# Side-chain variants of a minibinder against *Caenorhabditis elegans* F47D12.3

The binder covered a largely helical surface of the uncharacterized *C. elegans* protein F47D12.3, together with part of a neighbouring strand. Valines and alanines made up the middle of this surface, with charged residues around them. All structures and binding outcomes described here came from computation, and none was measured.

Target sequence: MVNELSFNCEDAWLNLFVGGEMYPVQVKTLMNPTTCGSYFRDVVKVSDAAIKVRGVQWDTAPNHIKFRVDIDRDGVLFRHVLQYLRNGKLTSLPDDIFTLESLVAEAEFFGLEKYREMLKKKLWKLTGKRQYYACYEDSD

Starting binder, 63 residues: SSEDWKGLSEEEQYKVLDEFIEKLESLAKQGYSKEEIRKATGDVIKKYPHLQIVLNIFLRFLQ

This is the structural model for those sequences.
Amino acid sequence: MVNELSFNCEDAWLNLFVGGEMYPVQVKTLMNPTTCGSYFRDVVKVSDAAIKVRGVQWDTAPNHIKFRVDIDRDGVLFRHVLQYLRNGKLTSLPDDIFTLESLVAEAEFFGLEKYREMLKKKLWKLTGKRQYYACYEDSD
Amino acid sequence: SSEDWKGLSEEEQYKVLDEFIEKLESLAKQGYSKEEIRKATGDVIKKYPHLQIVLNIFLRFLQ
Repeated sequence: MVNELSFNCEDAWLNLFVGGEMYPVQVKTLMNPTTCGSYFRDVVKVSDAAIKVRGVQWDTAPNHIKFRVDIDRDGVLFRHVLQYLRNGKLTSLPDDIFTLESLVAEAEFFGLEKYREMLKKKLWKLTGKRQYYACYEDSD
Repeated sequence: SSEDWKGLSEEEQYKVLDEFIEKLESLAKQGYSKEEIRKATGDVIKKYPHLQIVLNIFLRFLQ
């Protein structure tokens, strides 16, 4: 997937401007095969096509990133989404039920099905149908 | 419609996306304006509204 791009994407950077927050990110993070998100794959692919048409090169340093993608989503929640893209199944999930419910919507928007299932599993554990409250600890 | 996109296999979605991006590249190389590109892609966007996000990103990178 990465090798379909017109330039070496290993060092490439992109600015994601999400709900007023700027998230500089490496292209390889967005293309991480373990997280397999169609939204970010499409973002990278079309960005590369446009950069190629312009005859310019991808930015390769994090302190001077010219290329920006605007995303009309909650910028505070996006911090969690980005950590999932980086860490996959190893990402830490928040314990706050409201935040978890909000992140399910973000996972659906970005097409992150594994993330959505992780979030729903934790919500199920916290809201009690398979979980105990206060008097138990996860012994496993 | 969004049902049309969701009904495609992953491989078919890649093919539709690749063809759409190739169309965008071709129109830009021919010197069409952003508005002309929006017009020329209207029928594809009607069939696959998901591609609106792709179009918007492409046009933002064009100057």

Each round modified the best design so far, the incumbent, and was judged against it.

## Round 1: leucine 17 to aspartate, phenylalanine 58 to valine

Carrying leucine 17 to aspartate and phenylalanine 58 to valine, the design was predicted to be a far weaker binder than the starting incumbent. Leu17, in the binder's second helix, had rested against target Asp42, while Phe58, in its fourth, had covered target Val46, Ala49 and Ala50. The variant could not be placed reliably. Charge repulsion and lost hydrophobic packing were both plausible causes.

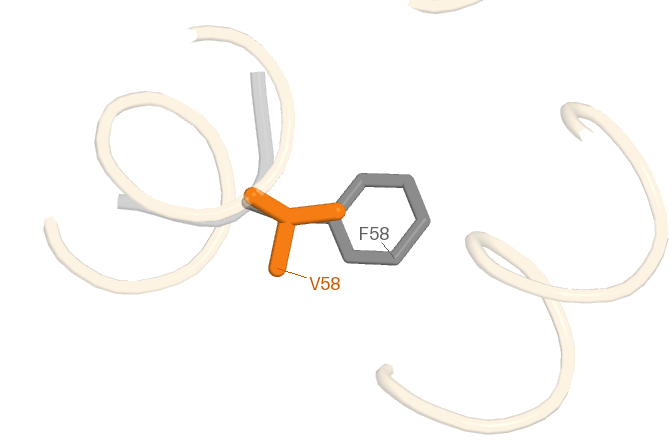
Phenylalanine 58 to valine, with the old binder laid onto the new pose (old side chain gray, new orange); target residues, blue in other close-ups, are too distant to appear. Throughout, dashed lines are the polar contacts of just the one model drawn; the discussion ignores those that don't recur across predictions.

## Round 2: aspartate 18 to tyrosine

The mutation was aspartate 18 to tyrosine, and the computed outcome was a steep decline in binding. Binder Asp18 had formed a salt bridge with target Lys45. No dependable pose emerged, but a bulky neutral ring presumably made a poor substitute for that charge pairing.

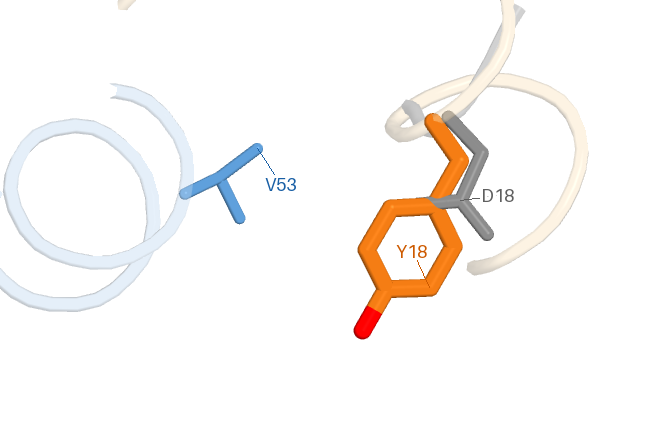
Aspartate 18 to tyrosine, with the old binder laid onto the new pose and target Val53 drawn.

## Round 3: leucine 17 to tyrosine, leucine 62 to tyrosine

Once leucines 17 and 62 became tyrosines, the binder was expected to grip far more loosely than the incumbent. Its Leu17 had contacted target Asp42, and its Leu62 had grazed target Val53 and Arg54. Either larger ring may have crowded the interface, although the pose was too uncertain to tell.

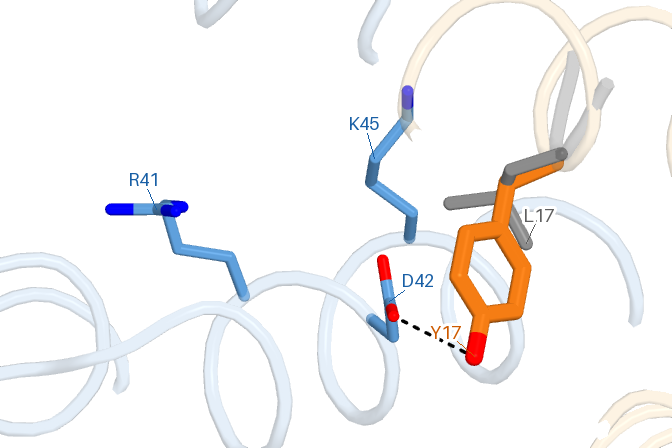
Leucine 17 to tyrosine, with target Arg41, Asp42 and Lys45.

## Round 4: glutamate 25 to tryptophan, glutamine 63 to isoleucine

With glutamate 25 to tryptophan and glutamine 63 to isoleucine, the modelled binder appeared to bind less tightly. Its Glu25 had lain against target Ala49 and Val53, and its terminal Gln63 had just reached target Arg54. Without a trustworthy pose, the loss went unexplained.

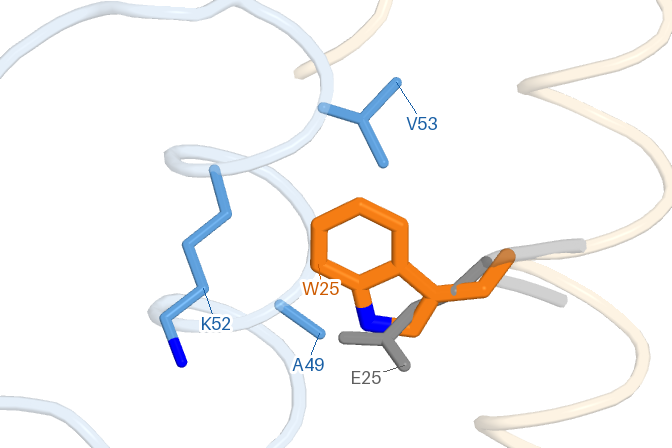
Glutamate 25 to tryptophan, with target Ala49, Lys52 and Val53.

## Round 5: arginine 38 to lysine, arginine 60 to asparagine

Carrying arginine 38 to lysine and arginine 60 to asparagine, the design was predicted to be a stronger binder and became the incumbent. Binder position 38, in the third helix, made no lasting target contact in either form. In the fourth helix, Arg60 had formed a salt bridge with target Asp70 but sat close to target Arg68, whereas Asn60 hydrogen-bonded to that arginine's backbone. Relief of repulsion may have outweighed the lost bridge, though neither mutation was tested alone.

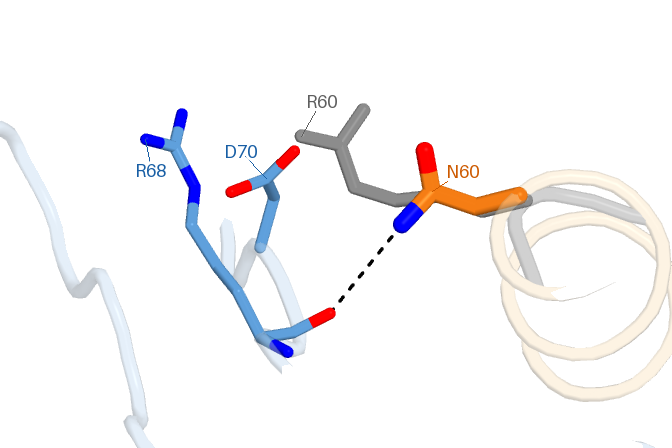
Arginine 60 to asparagine, with target Arg68 and Asp70.

## Round 6: valine 54 to arginine

The binder received valine 54 to arginine, and computed binding declined. Its Val54 had packed against target Val46. The arginine kept that contact and added a salt bridge to target Asp42, but binder His50, Ile53 and Ile57 lost contacts with target Asp42, Tyr39 and Val43, respectively. This disturbance apparently cost more than the bridge and some new packing elsewhere returned.

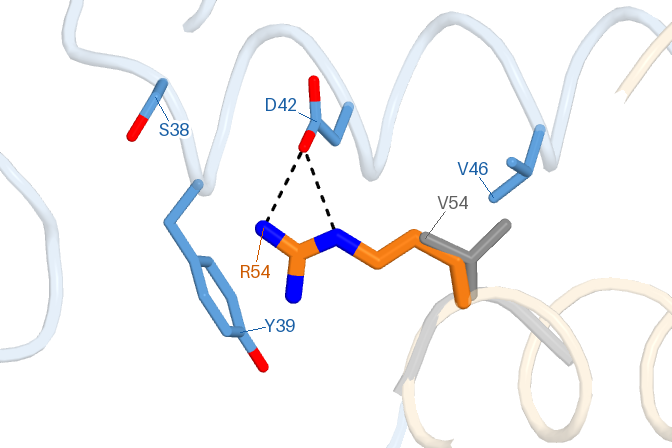
Valine 54 to arginine, with target Ser38, Tyr39, Asp42 and Val46.

## Round 7: isoleucine 53 to phenylalanine

Once isoleucine 53 became phenylalanine, the binder was expected to grip more tightly than the incumbent, which it replaced. Binder Ile53 had packed against target Tyr39 alone, while the phenylalanine also reached target Asp42. The broader aromatic face probably covered this end of the target helix more fully.

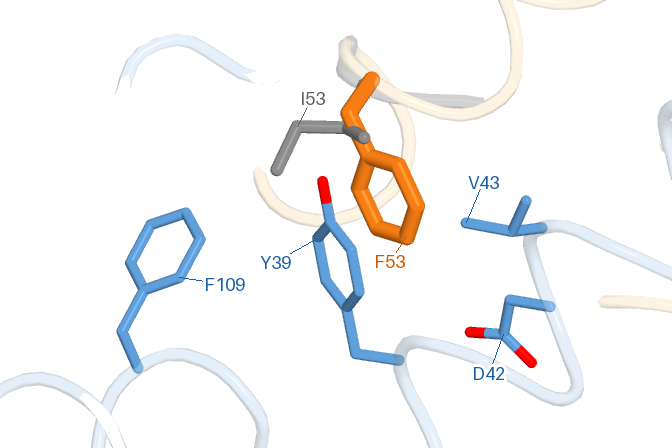
Isoleucine 53 to phenylalanine, with target Tyr39, Asp42, Val43 and Phe109.

## Round 8: asparagine 60 to aspartate, glutamine 63 to aspartate

With asparagine 60 to aspartate and glutamine 63 to aspartate, the modelled binder appeared to bind about as tightly, and the incumbent stayed. Binder Asn60 had by now only brushed target Arg68, and Asp60 sat near the like charge of target Asp70. Binder position 63 remained marginal to target Arg54. The nearby positive charge of target Arg68 may have offset the repulsion.

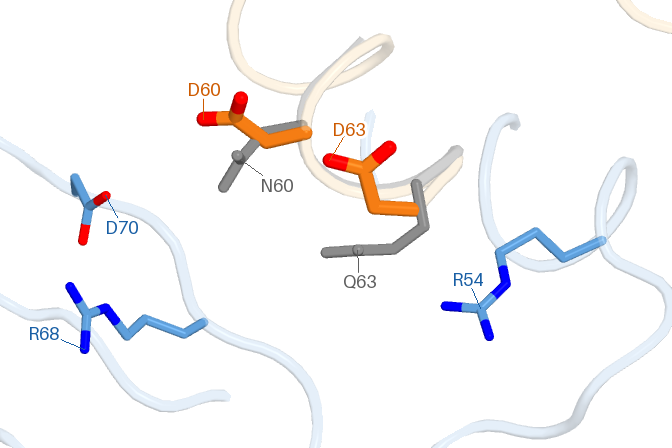
Asparagine 60 to aspartate and glutamine 63 to aspartate, with target Arg54, Arg68 and Asp70.

## Round 9: tryptophan 5 to leucine, tyrosine 32 to lysine

Carrying tryptophan 5 to leucine and tyrosine 32 to lysine, the design was predicted to bind much like the incumbent and was not kept. Neither binder position, one in the first helix and one in a loop, engaged the target consistently before or after, which likely explained the tolerance.

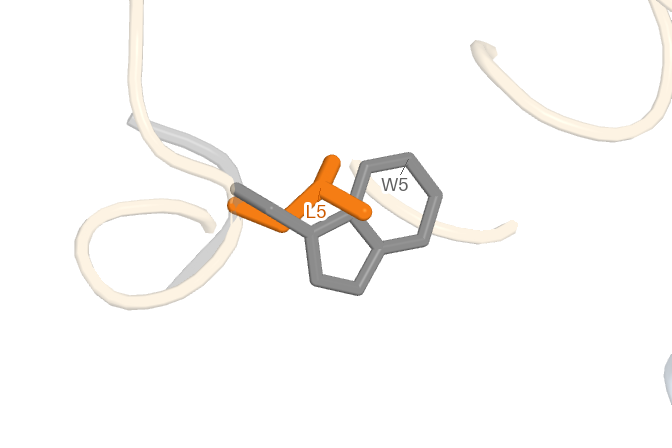
Tryptophan 5 to leucine, with no target residue near enough to draw.

## Round 10: phenylalanine 53 to valine

The mutation was phenylalanine 53 to valine, and the computed outcome was weaker binding. The valine still touched target Tyr39 but no longer reached Asp42. Farther along the helix, binder Phe61 lost its packing against target Ile51, Arg68 and Val69, suggesting that a larger residue at binder position 53 helped to seat the whole helix.

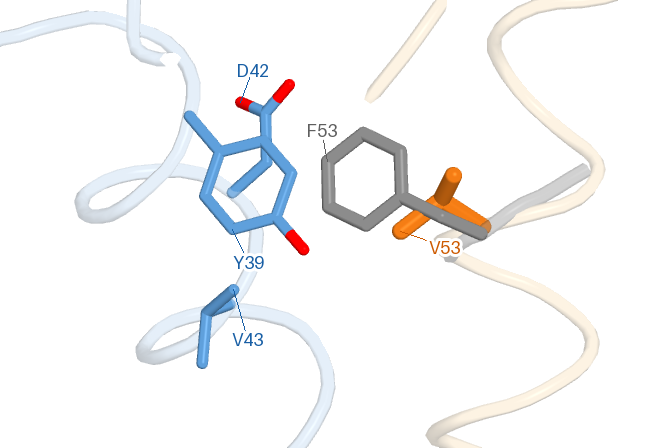
Phenylalanine 53 to valine, with target Tyr39, Asp42 and Val43.

## Round 11: phenylalanine 53 to valine, asparagine 60 to lysine

Once phenylalanine 53 to valine was combined with asparagine 60 to lysine, the binder was expected to grip far more loosely than the incumbent. Its Val53 scarcely met target Tyr39. Its Lys60, like the original arginine, paired with target Asp70 while approaching target Arg68. The loss exceeded that from the valine alone, pointing again to a penalty for positive charge here.

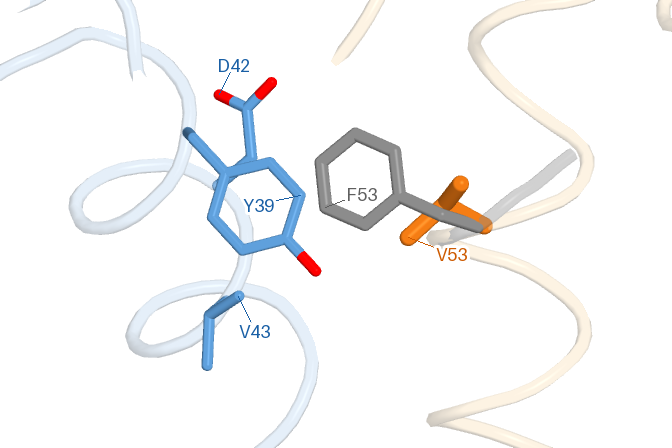
Phenylalanine 53 to valine in the double mutant, with target Tyr39, Asp42 and Val43.

## Round 12: tyrosine 14 to aspartate, isoleucine 57 to phenylalanine

With tyrosine 14 to aspartate and isoleucine 57 to phenylalanine, the modelled binder appeared to bind far less tightly. Binder position 14 traded packing and a hydrogen bond with target Arg41 for a salt bridge. Binder Phe57 met target Val43, Val46 and Val69, as the isoleucine had, but binder Glu25 and Phe61 lost some packing. The ring may have wedged the surfaces apart, though this round could not separate the mutations.

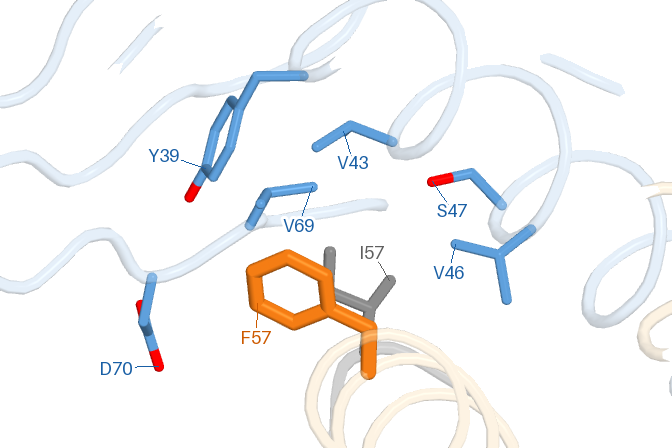
Isoleucine 57 to phenylalanine, with target residues including Val43, Val46 and Val69.

## Round 13: leucine 17 to valine, histidine 50 to alanine

Carrying leucine 17 to valine and histidine 50 to alanine, the design was predicted to be a stronger binder and took over as incumbent. Binder Val17 kept the leucine's contact with target Asp42 but not that with Lys45. Binder His50 had only skimmed target Asp42, and Ala50 made no stable contact. Target Arg41 exchanged its hydrogen bond with binder Tyr14 for a salt bridge with binder Asp18, while the tyrosine gained packing against target Ser38. Either smaller side chain may have allowed this resettling.

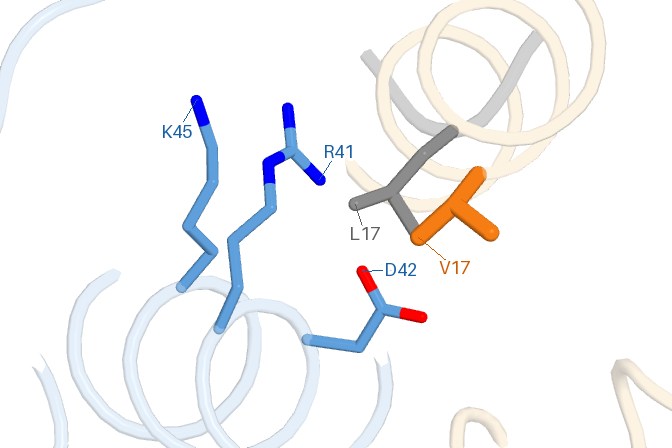
Leucine 17 to valine, with target Arg41, Asp42 and Lys45.

## Round 14: glutamate 25 to phenylalanine, glutamine 63 to glutamate

The binder received glutamate 25 to phenylalanine and glutamine 63 to glutamate; computed binding was essentially unchanged, and the incumbent remained. Binder Phe25 retained contacts with target Ala49 and Val53 and added Val2 and Lys52, while binder position 63 stayed free of the target. The extra packing brought no evident benefit.

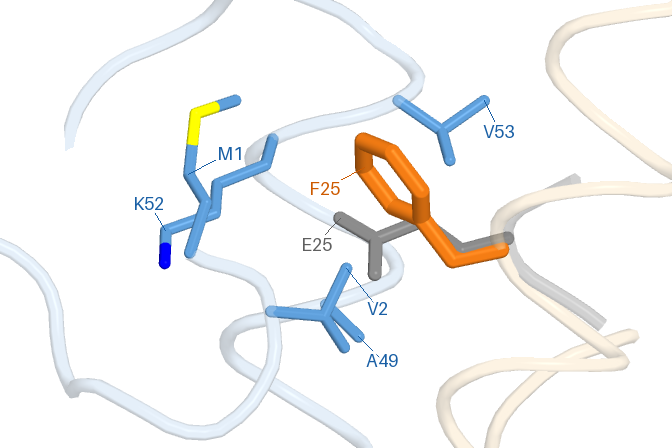
Glutamate 25 to phenylalanine, with target Met1, Val2, Ala49, Lys52 and Val53.

## Round 15: tyrosine 14 to aspartate, glutamate 22 to lysine

Once tyrosine 14 to aspartate and glutamate 22 to lysine were introduced, the binder was expected to grip about as tightly as the incumbent, which was retained. Binder Asp14 gave up packing against target Ser38 and Arg41, replaced binder Asp18 as that arginine's salt-bridge partner, and lay near the like charge of target Asp42. Binder position 22 had no persistent target contact either way. This tolerance suggested that Phe57 had driven the loss in round 12, although the backgrounds differed.

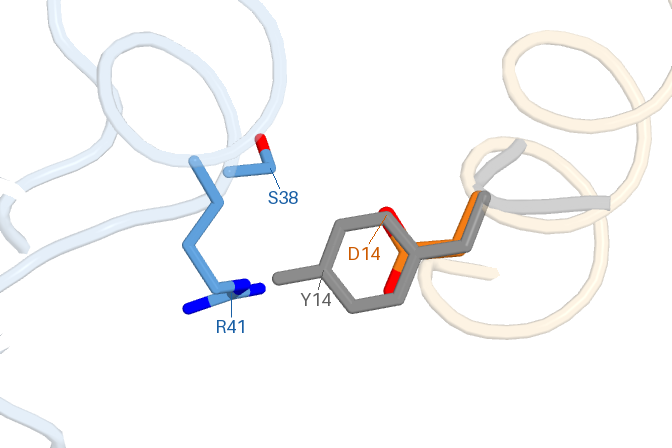
Tyrosine 14 to aspartate, with target Ser38 and Arg41.

## Round 16: valine 17 to threonine, valine 54 to arginine

With valine 17 to threonine and valine 54 to arginine, the modelled binder appeared to bind far less tightly. Binder Thr17 added a hydrogen bond to target Asp42, and binder Arg54 left target Val46 to form a salt bridge with the same aspartate. Binder Phe53 also lost its packing there. As in round 6, new polar bonds seemed a poor exchange for close packing.

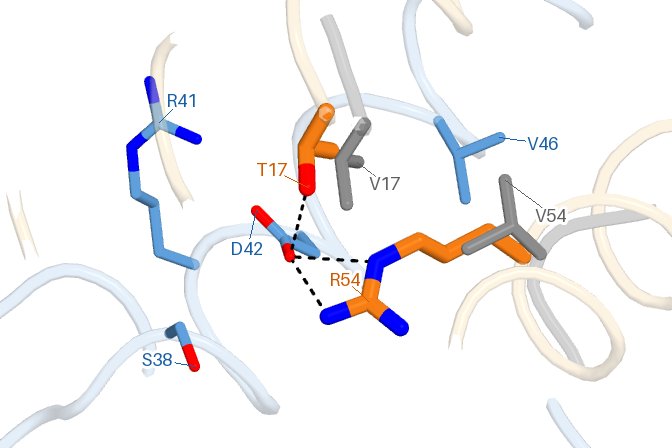
Valine 54 to arginine and valine 17 to threonine, with target Ser38, Arg41, Asp42 and Val46.

## The final design and the target's preferences

The round 13 design ranked best, with predicted binding far better than the start. It carried leucine 17 to valine, arginine 38 to lysine, histidine 50 to alanine, isoleucine 53 to phenylalanine and arginine 60 to asparagine.

Final binder: SSEDWKGLSEEEQYKVVDEFIEKLESLAKQGYSKEEIKKATGDVIKKYPALQFVLNIFLNFLQ

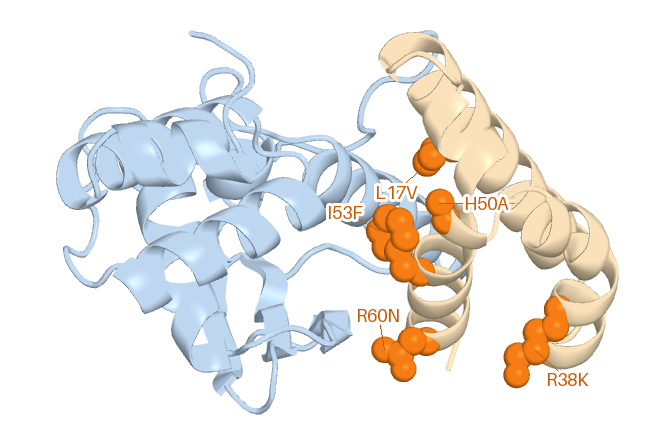
The final complex, with the target pale blue, the binder pale orange and side chains differing from the start as orange spheres.

The predictions favored a hydrophobic face on the binder's fourth helix. Aromatic Phe53 lay against target Tyr39 and Asp42, aliphatic Val54 and Ile57 met the target's valines, and Phe58 covered target Val46, Ala49 and Ala50. Binder Phe61, never varied, spanned the target's helix and strand. On the binder's second helix, where Ile21 met target Lys45 and Val46, they favored a compact nonpolar residue at position 17 and an aspartate at 18, within reach of target Arg41 or Lys45. Binder position 60 fared best as asparagine or aspartate.

The predictions argued against positive charge at binder position 60, arginine at 54 and tyrosine at 18. Less certainly, because these came in pairs, they also disfavored polar or bulky residues at 17, an aromatic ring at 57 and a small side chain at 58.